Target, translation elongation factor-like protein from Candidatus Berkelbacteria: MLDFMVYNNIEEIIKKGDKMVEGKNEGVFIGEITHFFPHVSAAVVKVESPIKIGDQIKIVAANGDQFEQEISSIQIDKKEIEEASVGDEIGLKVDQKVHQGMKVYKI

Starting nanobody, numbered sequentially along the chain: EVQLVESGGGLVQPGGSLRLSCAASGRTSSIDEMAWFRQAPGQEREFVAGIALSIGFTLYADSVRGRFTNSRDNSKNTLYLQMNSLRAEDTAVYYCAAIRLIRTGGGTYNYGDIYWGQGTLVTVSS

Predicted complex (target, then binder):
């Protein structure tokens, strides 16, 4: 019984790993949008994979709507930055209107 | 209710500088963005510079990028616009705006309320 439960847990971990590999078809997951400021065209994202100015990204809504853009501006605390590291909470310039819950991928 | 009072406008020669101030009072804690707009005679009001208050993200119109700097003094509830290298085409009435965003269904944000100041005139002329 214990070996069966451990085995099932390992299979669940492997399936999560496969889901991470499957995420490569959309690109590397950057993070989820938590807020949008329309007058400055900025989305708030907590970064889960590194990004930099010039990267190509895809932004995807739960309903399947999506668009691609190049990263032109990343800011933390009123300052333009060239790249963002895992764990940073950033303002990301977006080319189109977005909303909370959209997912961002590096492609 | 939010009240905005602009100041600092005036007459300046081309190449000169001015610093505009926008003092906010009232229910300012609910404001999500602040921005400067301007309107020249016969023109529509156009975006100049903005800031998302909670994260400090700033955006400038292309026509002013590198010449104008938006900043804020939280202790005074005041938004500033430092305008350098002024040109004749910068002549306009400058308006401060404060925006409260209202979340609609599905996590979408829309404009809720936009509060405008009465404007301050900037004239750039020889």
């Amino acid at each position: 019984m214990l070996d069966f439960m451990v085995y099932n847990n390992i299979e669940e971990i492997i399936k999560k790993g496969d889901k991470m590999v499957e995420g490569k078809n959309e690109g590397v997951f950057i993070g989820e949008i938590t807020h949008f400021f329309p007058h400055v065209s900025a989305a708030v994202v907590k970064v889960e994979s590194p990004i930099k100015i010039g990267d190509q990204i895809k932004i995807v809504a739960a309903n399947g709507d999506q668009f691609e853009q190049e990263i032109s501006s990343i800011q933390i605390d009123k300052k333009e930055i060239e790249e963002a590291s895992v764990g940073d909470e950033i303002g990301l310039k977006v080319d189109q209107k977005v909303h909370q819950g959209m997912k961002v991928y590096k492609i | 209710e939010v009240q905005l009072v602009e100041s600092g406008g005036g007459l300046v020669q081309p190449g000169g500088s001015l610093r505009l101030s926008c003092a906010a009072s009232g229910r300012t804690s609910s404001i999500d963005e602040m921005a400067w707009f301007r309107q020249a005679p016969g023109q529509e009001r156009e975006f100049v510079a903005g800031i998302a208050l909670s994260i400090g993200f700033t955006l400038y119109a292309d026509s002013v990028r590198g010449r104008f700097t938006n900043s804020r003094d939280n202790s005074k509830n005041t938004l500033y616009l430092q305008m350098n290298s002024l040109r004749a085409e910068d002549t306009a009435v400058y308006y401060c705006a404060a925006i409260r965003l209202i979340r609609t269904g599905g996590g979408t944000y829309n404009y809720g309320d936009i509060y405008w100041g009465q404007g301050t005139l900037v004239t750039v002329s020889s």

All structures and binding effects described here are computed predictions, not laboratory measurements.

## Mutant 1

Is the interaction with the target likely to be reinforced by D32T+S54I+G56M?

Result: No, it is predicted to be badly undermined. Binder D32 and S54 only graze target F37, and G56 only grazes target Q75 and K78. With all three replaced, no reliable pose emerges. Added bulk in CDR2 may crowd the interface, but no single mutation can be blamed.

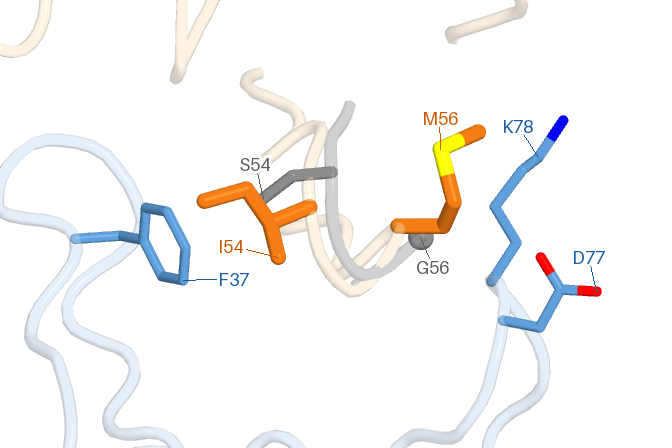
G56M and S54I near target F37, D77 and K78, with old side chains gray, new ones orange and target residues blue. Throughout, dashed lines are the polar contacts of just the one model drawn; some don't hold up in repeat predictions, and the text doesn't count them.

## Mutant 2

Does I55W+G56W+R103T weaken or strengthen binding?

Result: It weakens predicted binding. Binder I55 rests against target F37 and V44, whereas W55 meets target T34, and neither W56 nor T103 finds a lasting contact. The pose shifts: binder E33 leaves target H39 and hydrogen-bonds to H35, while binder F37 and F47 settle against H39. Two adjacent tryptophans may be too large for the original fit.

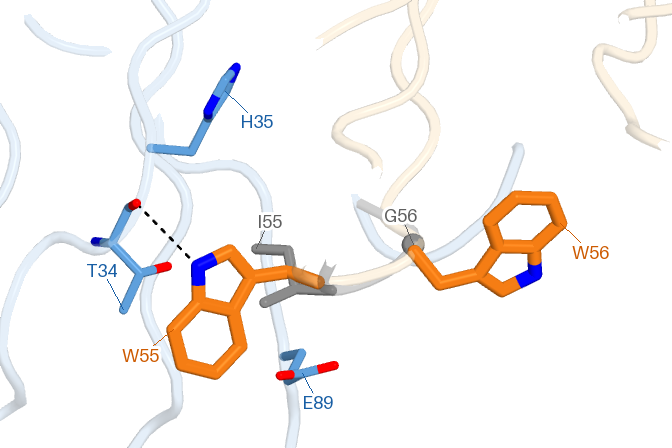
I55W and G56W near target T34, H35 and E89, with the old binder overlaid on the new pose.

## Mutant 3

True or false: compared with the running best, G107A changes binding very little.

Result: True, as modelled. Binder G107, in CDR3, makes a backbone-to-backbone hydrogen bond with target Q100, and A107 has no persistent contact. That bond therefore seems dispensable. The starting design remains the running best.

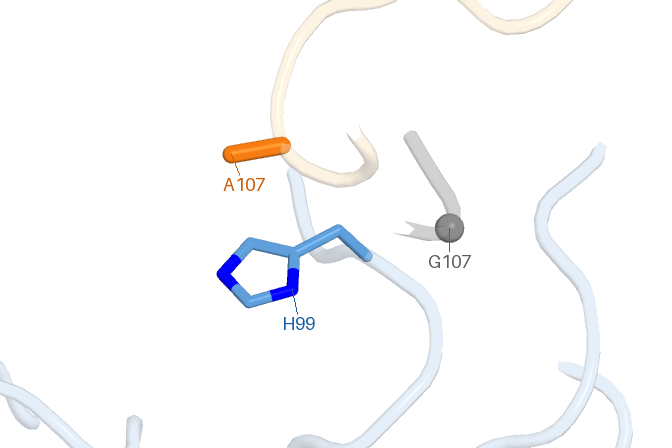
G107A near target H99, with the old binder overlaid on the new pose.

## Mutant 4

Does the Y109M mutant gain or lose affinity compared with the running best?

Result: It loses predicted affinity. Binder Y109 lies against the ring of target H35, and with methionine the binder cannot be placed with confidence. A flexible, unbranched side chain may support this part of CDR3 poorly.

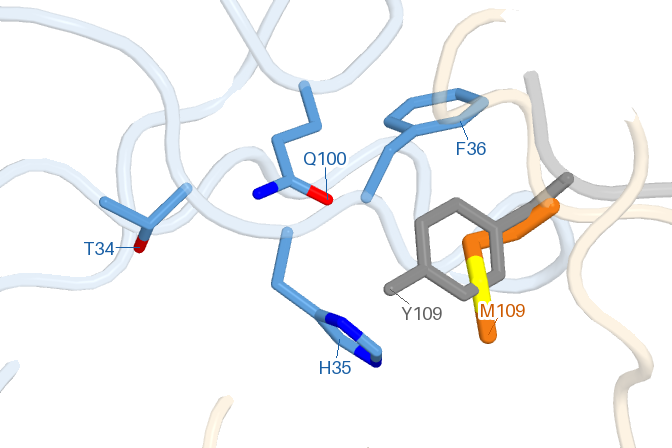
Y109M near target T34, H35, F36 and Q100.

## Mutant 5

Suppose someone swaps in G106S+Y109V+G112K. Is that an upgrade for binding?

Result: Yes, a predicted upgrade, and this becomes the running best. Binder position 109 trades tyrosine's contact with target H35 for valine's contact with P38, a natural nonpolar pairing. S106 only brushes target H99 and Q100, as glycine does, and position 112 has no regular contact before or after. Replacing two glycines may also stiffen CDR3, but the contributions cannot be separated.

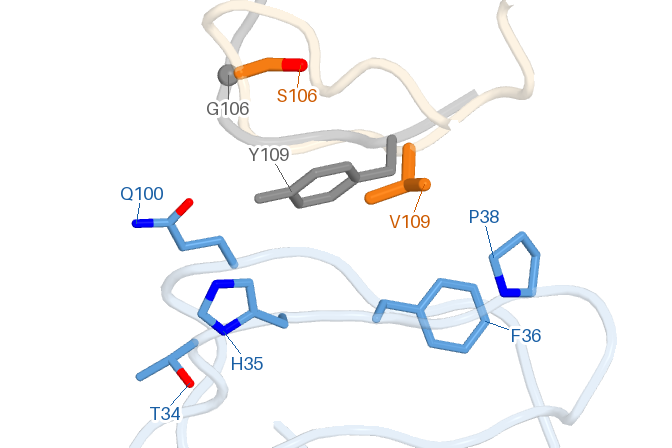
Y109V and G106S near target T34, H35, F36, P38 and Q100.

## Mutant 6

Does R103Q disrupt the binder's association with the target?

Result: No, predicted association is essentially unaffected. In the running best, binder R103 hydrogen-bonds to target Q100. Glutamine preserves that bond and also leans against Q100, suggesting that a positive charge is unnecessary here. The mutation is not kept.

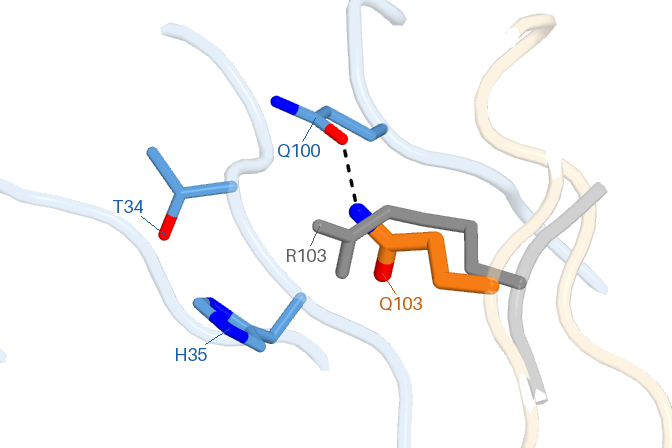
R103Q near target T34, H35 and Q100.

## Mutant 7

Is E33Q likely to reinforce the interaction?

Result: No, it is expected to undermine it severely. Binder E33, in CDR1, sits against target F37 and H39 and hydrogen-bonds to the H39 side chain and the backbone of H39 and V40. Glutamine yields no dependable pose. Although similar in size, it loses the charge and turns one acceptor into a donor, so this target loop probably needs the carboxylate.

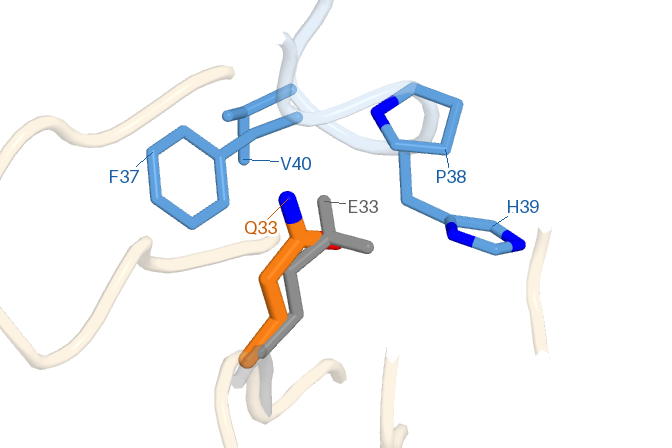
E33Q overlaid on the earlier design's pose, near target F37, P38, H39 and V40.

## Mutant 8

Does G56R strengthen or weaken binding?

Result: It greatly weakens computed binding. In the running best, binder G56 forms a backbone-to-backbone hydrogen bond with target K78; with arginine, the pose becomes uncertain. Methionine and tryptophan here also appear in poorer mutants, so the turn may need glycine's small size or backbone freedom.

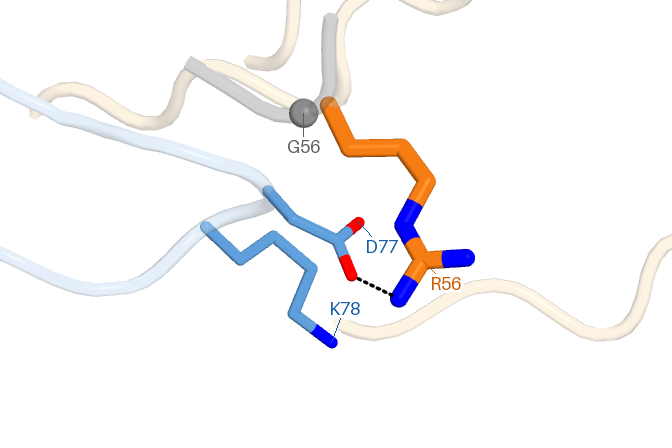
G56R near target D77 and K78.

## Mutant 9

True or false: N110D changes binding very little relative to the running best.

Result: False; predicted binding improves, and N110D is carried forward. Neither asparagine nor aspartate at this CDR3 position holds a contact with the target, so the contacts do not explain the gain. An effect on loop shape or longer-range electrostatics is possible.

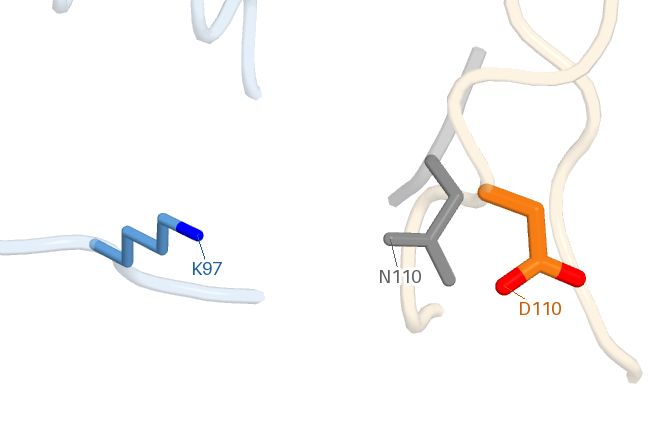
N110D near target K97.

## Mutant 10

Compared with the running best, does F57Q gain or lose affinity?

Result: It loses a great deal of predicted affinity. Binder F57, in CDR2, nestles against target V40, A42, Q75, G91, L92 and K93, mostly strand residues. The glutamine mutant has no convincing pose. A flexible polar side chain presumably cannot cover this patch as a flat, hydrophobic ring does.

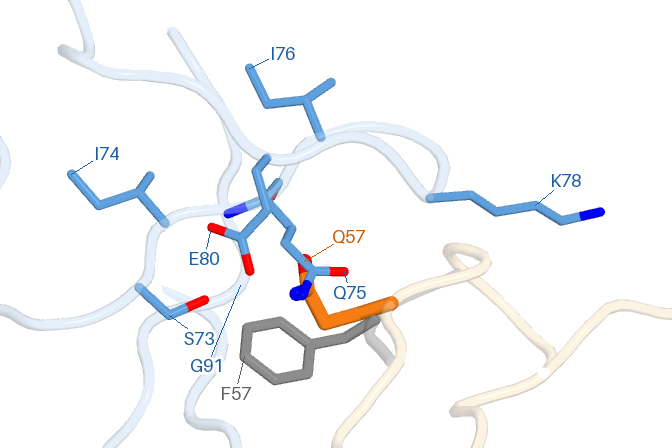
F57Q overlaid on the earlier design's pose, near target S73, I74, Q75, I76, K78, E80 and G91.

## Mutant 11

Would swapping in D32G+T58S+I114L be an upgrade for binding?

Result: No, the prediction is a steep downgrade. Binder D32 skims target F37, the T58 backbone hydrogen-bonds to target Q75, and I114 has no stable contact. The mutant cannot be positioned reliably. Serine could in principle make the same backbone bond, so the contacts leave the loss unexplained, though a new glycine and the loss of two beta-branched residues might loosen the loops.

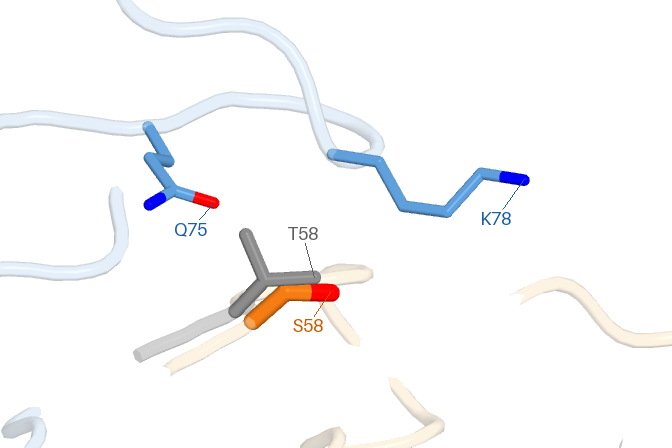
T58S near target Q75 and K78.

## Mutant 12

Does E33N disrupt association with the target?

Result: Yes, modelled association is severely disrupted. Binder E33 hydrogen-bonds to target H39 and V40, while asparagine gives no trustworthy pose. It is both shorter and neutral. Since glutamine fares badly too, the missing carboxylate is the likely common cause.

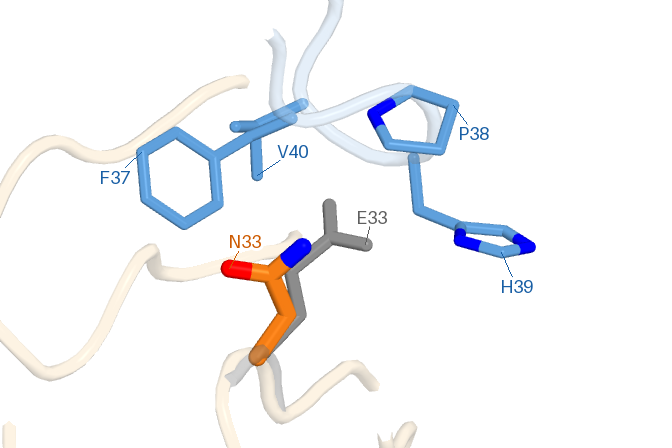
E33N overlaid on the earlier design's pose, near target F37, P38, H39 and V40.

## Mutant 13

Is the interaction likely to be reinforced by R103Y?

Result: Yes, it is predicted to be reinforced, and R103Y joins the running best. Binder R103 by now touches and hydrogen-bonds to target H35 and Q100. Tyrosine gives up Q100, retains both kinds of contact with H35 and adds a hydrogen bond to the backbone of target F36. Binder K112 also comes to rest on target H39 and hydrogen-bonds to it. A rigid ring with a hydroxyl tip may suit this strand better than the flexible arginine or glutamine.

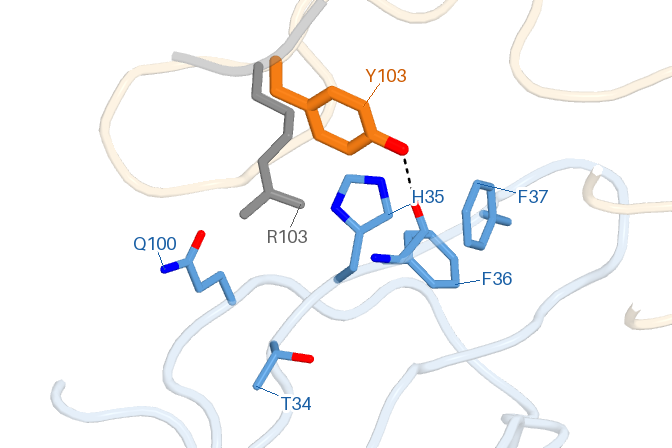
R103Y near target T34, H35, F36, F37 and Q100.

## Mutant 14

Does F57H weaken or strengthen binding?

Result: It sharply weakens predicted binding. Binder F57 spans the target patch around V40, A42 and G91, but histidine leaves the pose in doubt. Its ring is smaller and more polar, so aromatic character alone appears insufficient.

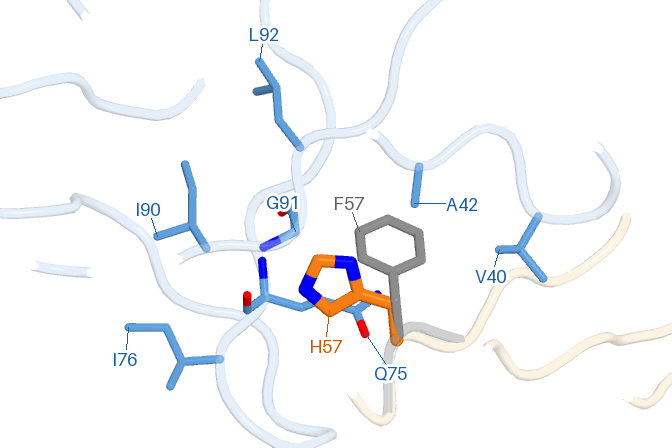
F57H overlaid on the earlier design's pose, near target V40, A42, Q75, I76, I90, G91 and L92.

## Mutant 15

True or false: compared with the running best, I55W+F57Y+T108L changes binding very little.

Result: False; computed binding deteriorates greatly. Binder W55 keeps isoleucine's contact with target V44 but exchanges F37 for E89, I90 and G91. Y57 keeps most of phenylalanine's partners, losing target L92 and hydrogen-bonding to S73. L108 presses on target H99, which threonine scarcely reaches.

Elsewhere, binder I51 and G56 engage target K78 and binder V109 reaches target F36, but binder L101 loses target F37 and binder K112 loses target H39. The new contacts may not compensate for a weaker hold on F37 and H39, though the responsible mutation is not isolated.

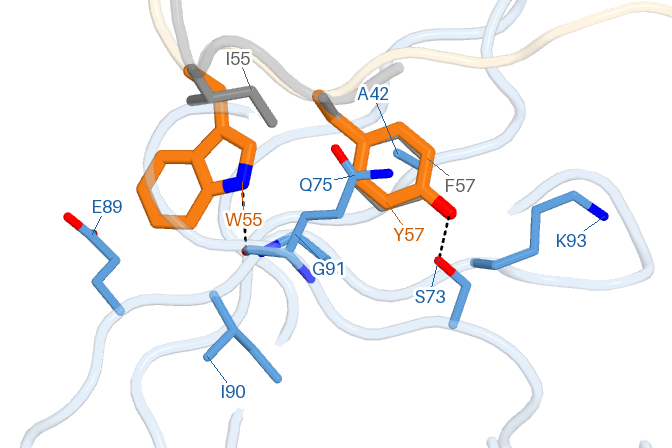
F57Y and I55W near target A42, S73, Q75, E89, I90, G91 and K93.

## Mutant 16

Does the F57R+S106D+G107I mutant gain or lose affinity against the running best?

Result: It loses much of its predicted affinity, and no clear pose is found. Binder S106 and G107 lie only lightly against target H99 and Q100, whereas F57 is extensively packed. Putting a charged arginine on that patch, beside target K93, is the likeliest cause given the other results at 57, but the CDR3 mutations may contribute.

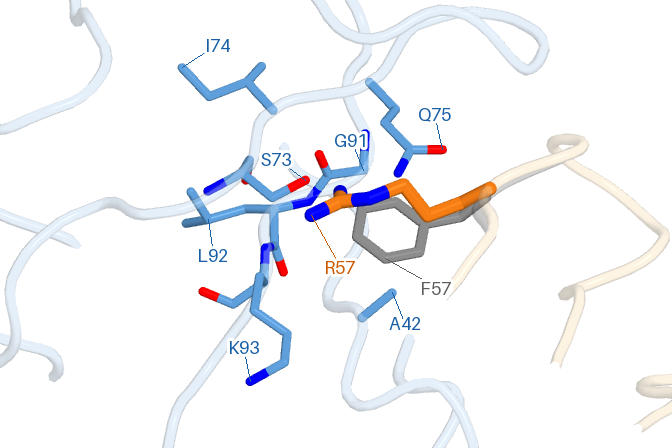
F57R overlaid on the earlier design's pose, near target A42, S73, I74, Q75, G91, L92 and K93.

## Mutant 17

Suppose V109T is swapped in. Is that an upgrade for binding?

Result: No, a predicted downgrade. Binder V109 sits on target P38, whereas threonine contacts target F36 instead. Binder Y111 gains a contact with target H39, but binder K112 loses its hydrogen bond and packing there. Threonine has nearly valine's shape, so its hydroxyl probably makes it a poorer partner for the proline.

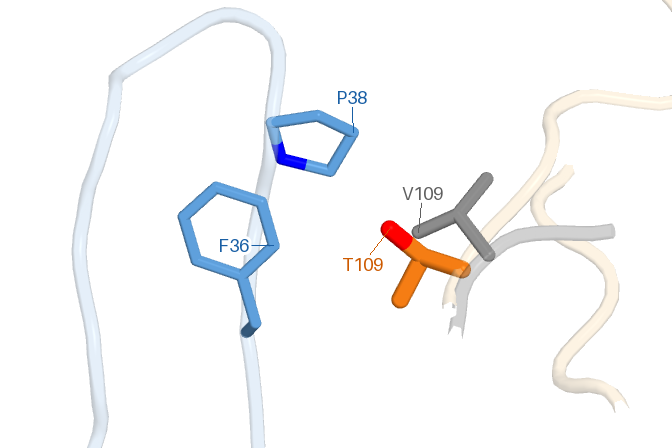
V109T near target F36 and P38.

## The overall best design

Mutant 13 is the overall best, carrying R103Y+G106S+Y109V+N110D+G112K, all in CDR3. It has a confidently modelled interface and is predicted to bind far better than the starting design.

Final sequence: EVQLVESGGGLVQPGGSLRLSCAASGRTSSIDEMAWFRQAPGQEREFVAGIALSIGFTLYADSVRGRFTNSRDNSKNTLYLQMNSLRAEDTAVYYCAAIRLIYTGSGTVDYKDIYWGQGTLVTVSS

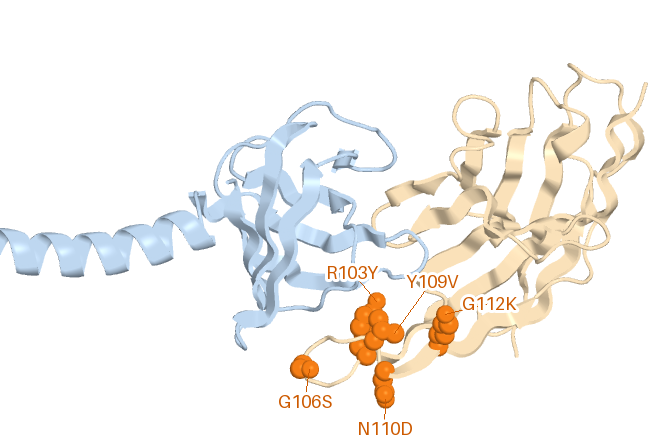
The final complex, with the target pale blue, the binder pale orange and the side chains that differ from the start shown as orange spheres.

## What does this target want from a binder?

The predictions favor two anchors. One is glutamate at binder position 33, hydrogen-bonding to the target loop at H39 and V40. The other is phenylalanine at binder position 57, covering target V40, A42, Q75, G91, L92 and K93. Around them, the binder's nonpolar A52, I55, L59, I99 and L101 together contact target F37 to V40, V44 and K93, while the backbone of binder T58 bonds to target Q75.

In CDR3, the predictions favor tyrosine at 103 for target H35 and F36, and aspartate at 110 despite its lack of direct contact. They also favor a compact nonpolar valine at 109 against target P38, along with lysine at 112, which reaches target H39, and serine at 106, although these three are introduced only as a group.

The predictions disfavor neutral amides at binder position 33, polar replacements at 57, large side chains at 56, and methionine or threonine at 109. Tryptophan at 55 is also suspect, since both mutants containing it lose its contact with target F37 and fare worse, albeit alongside other mutations.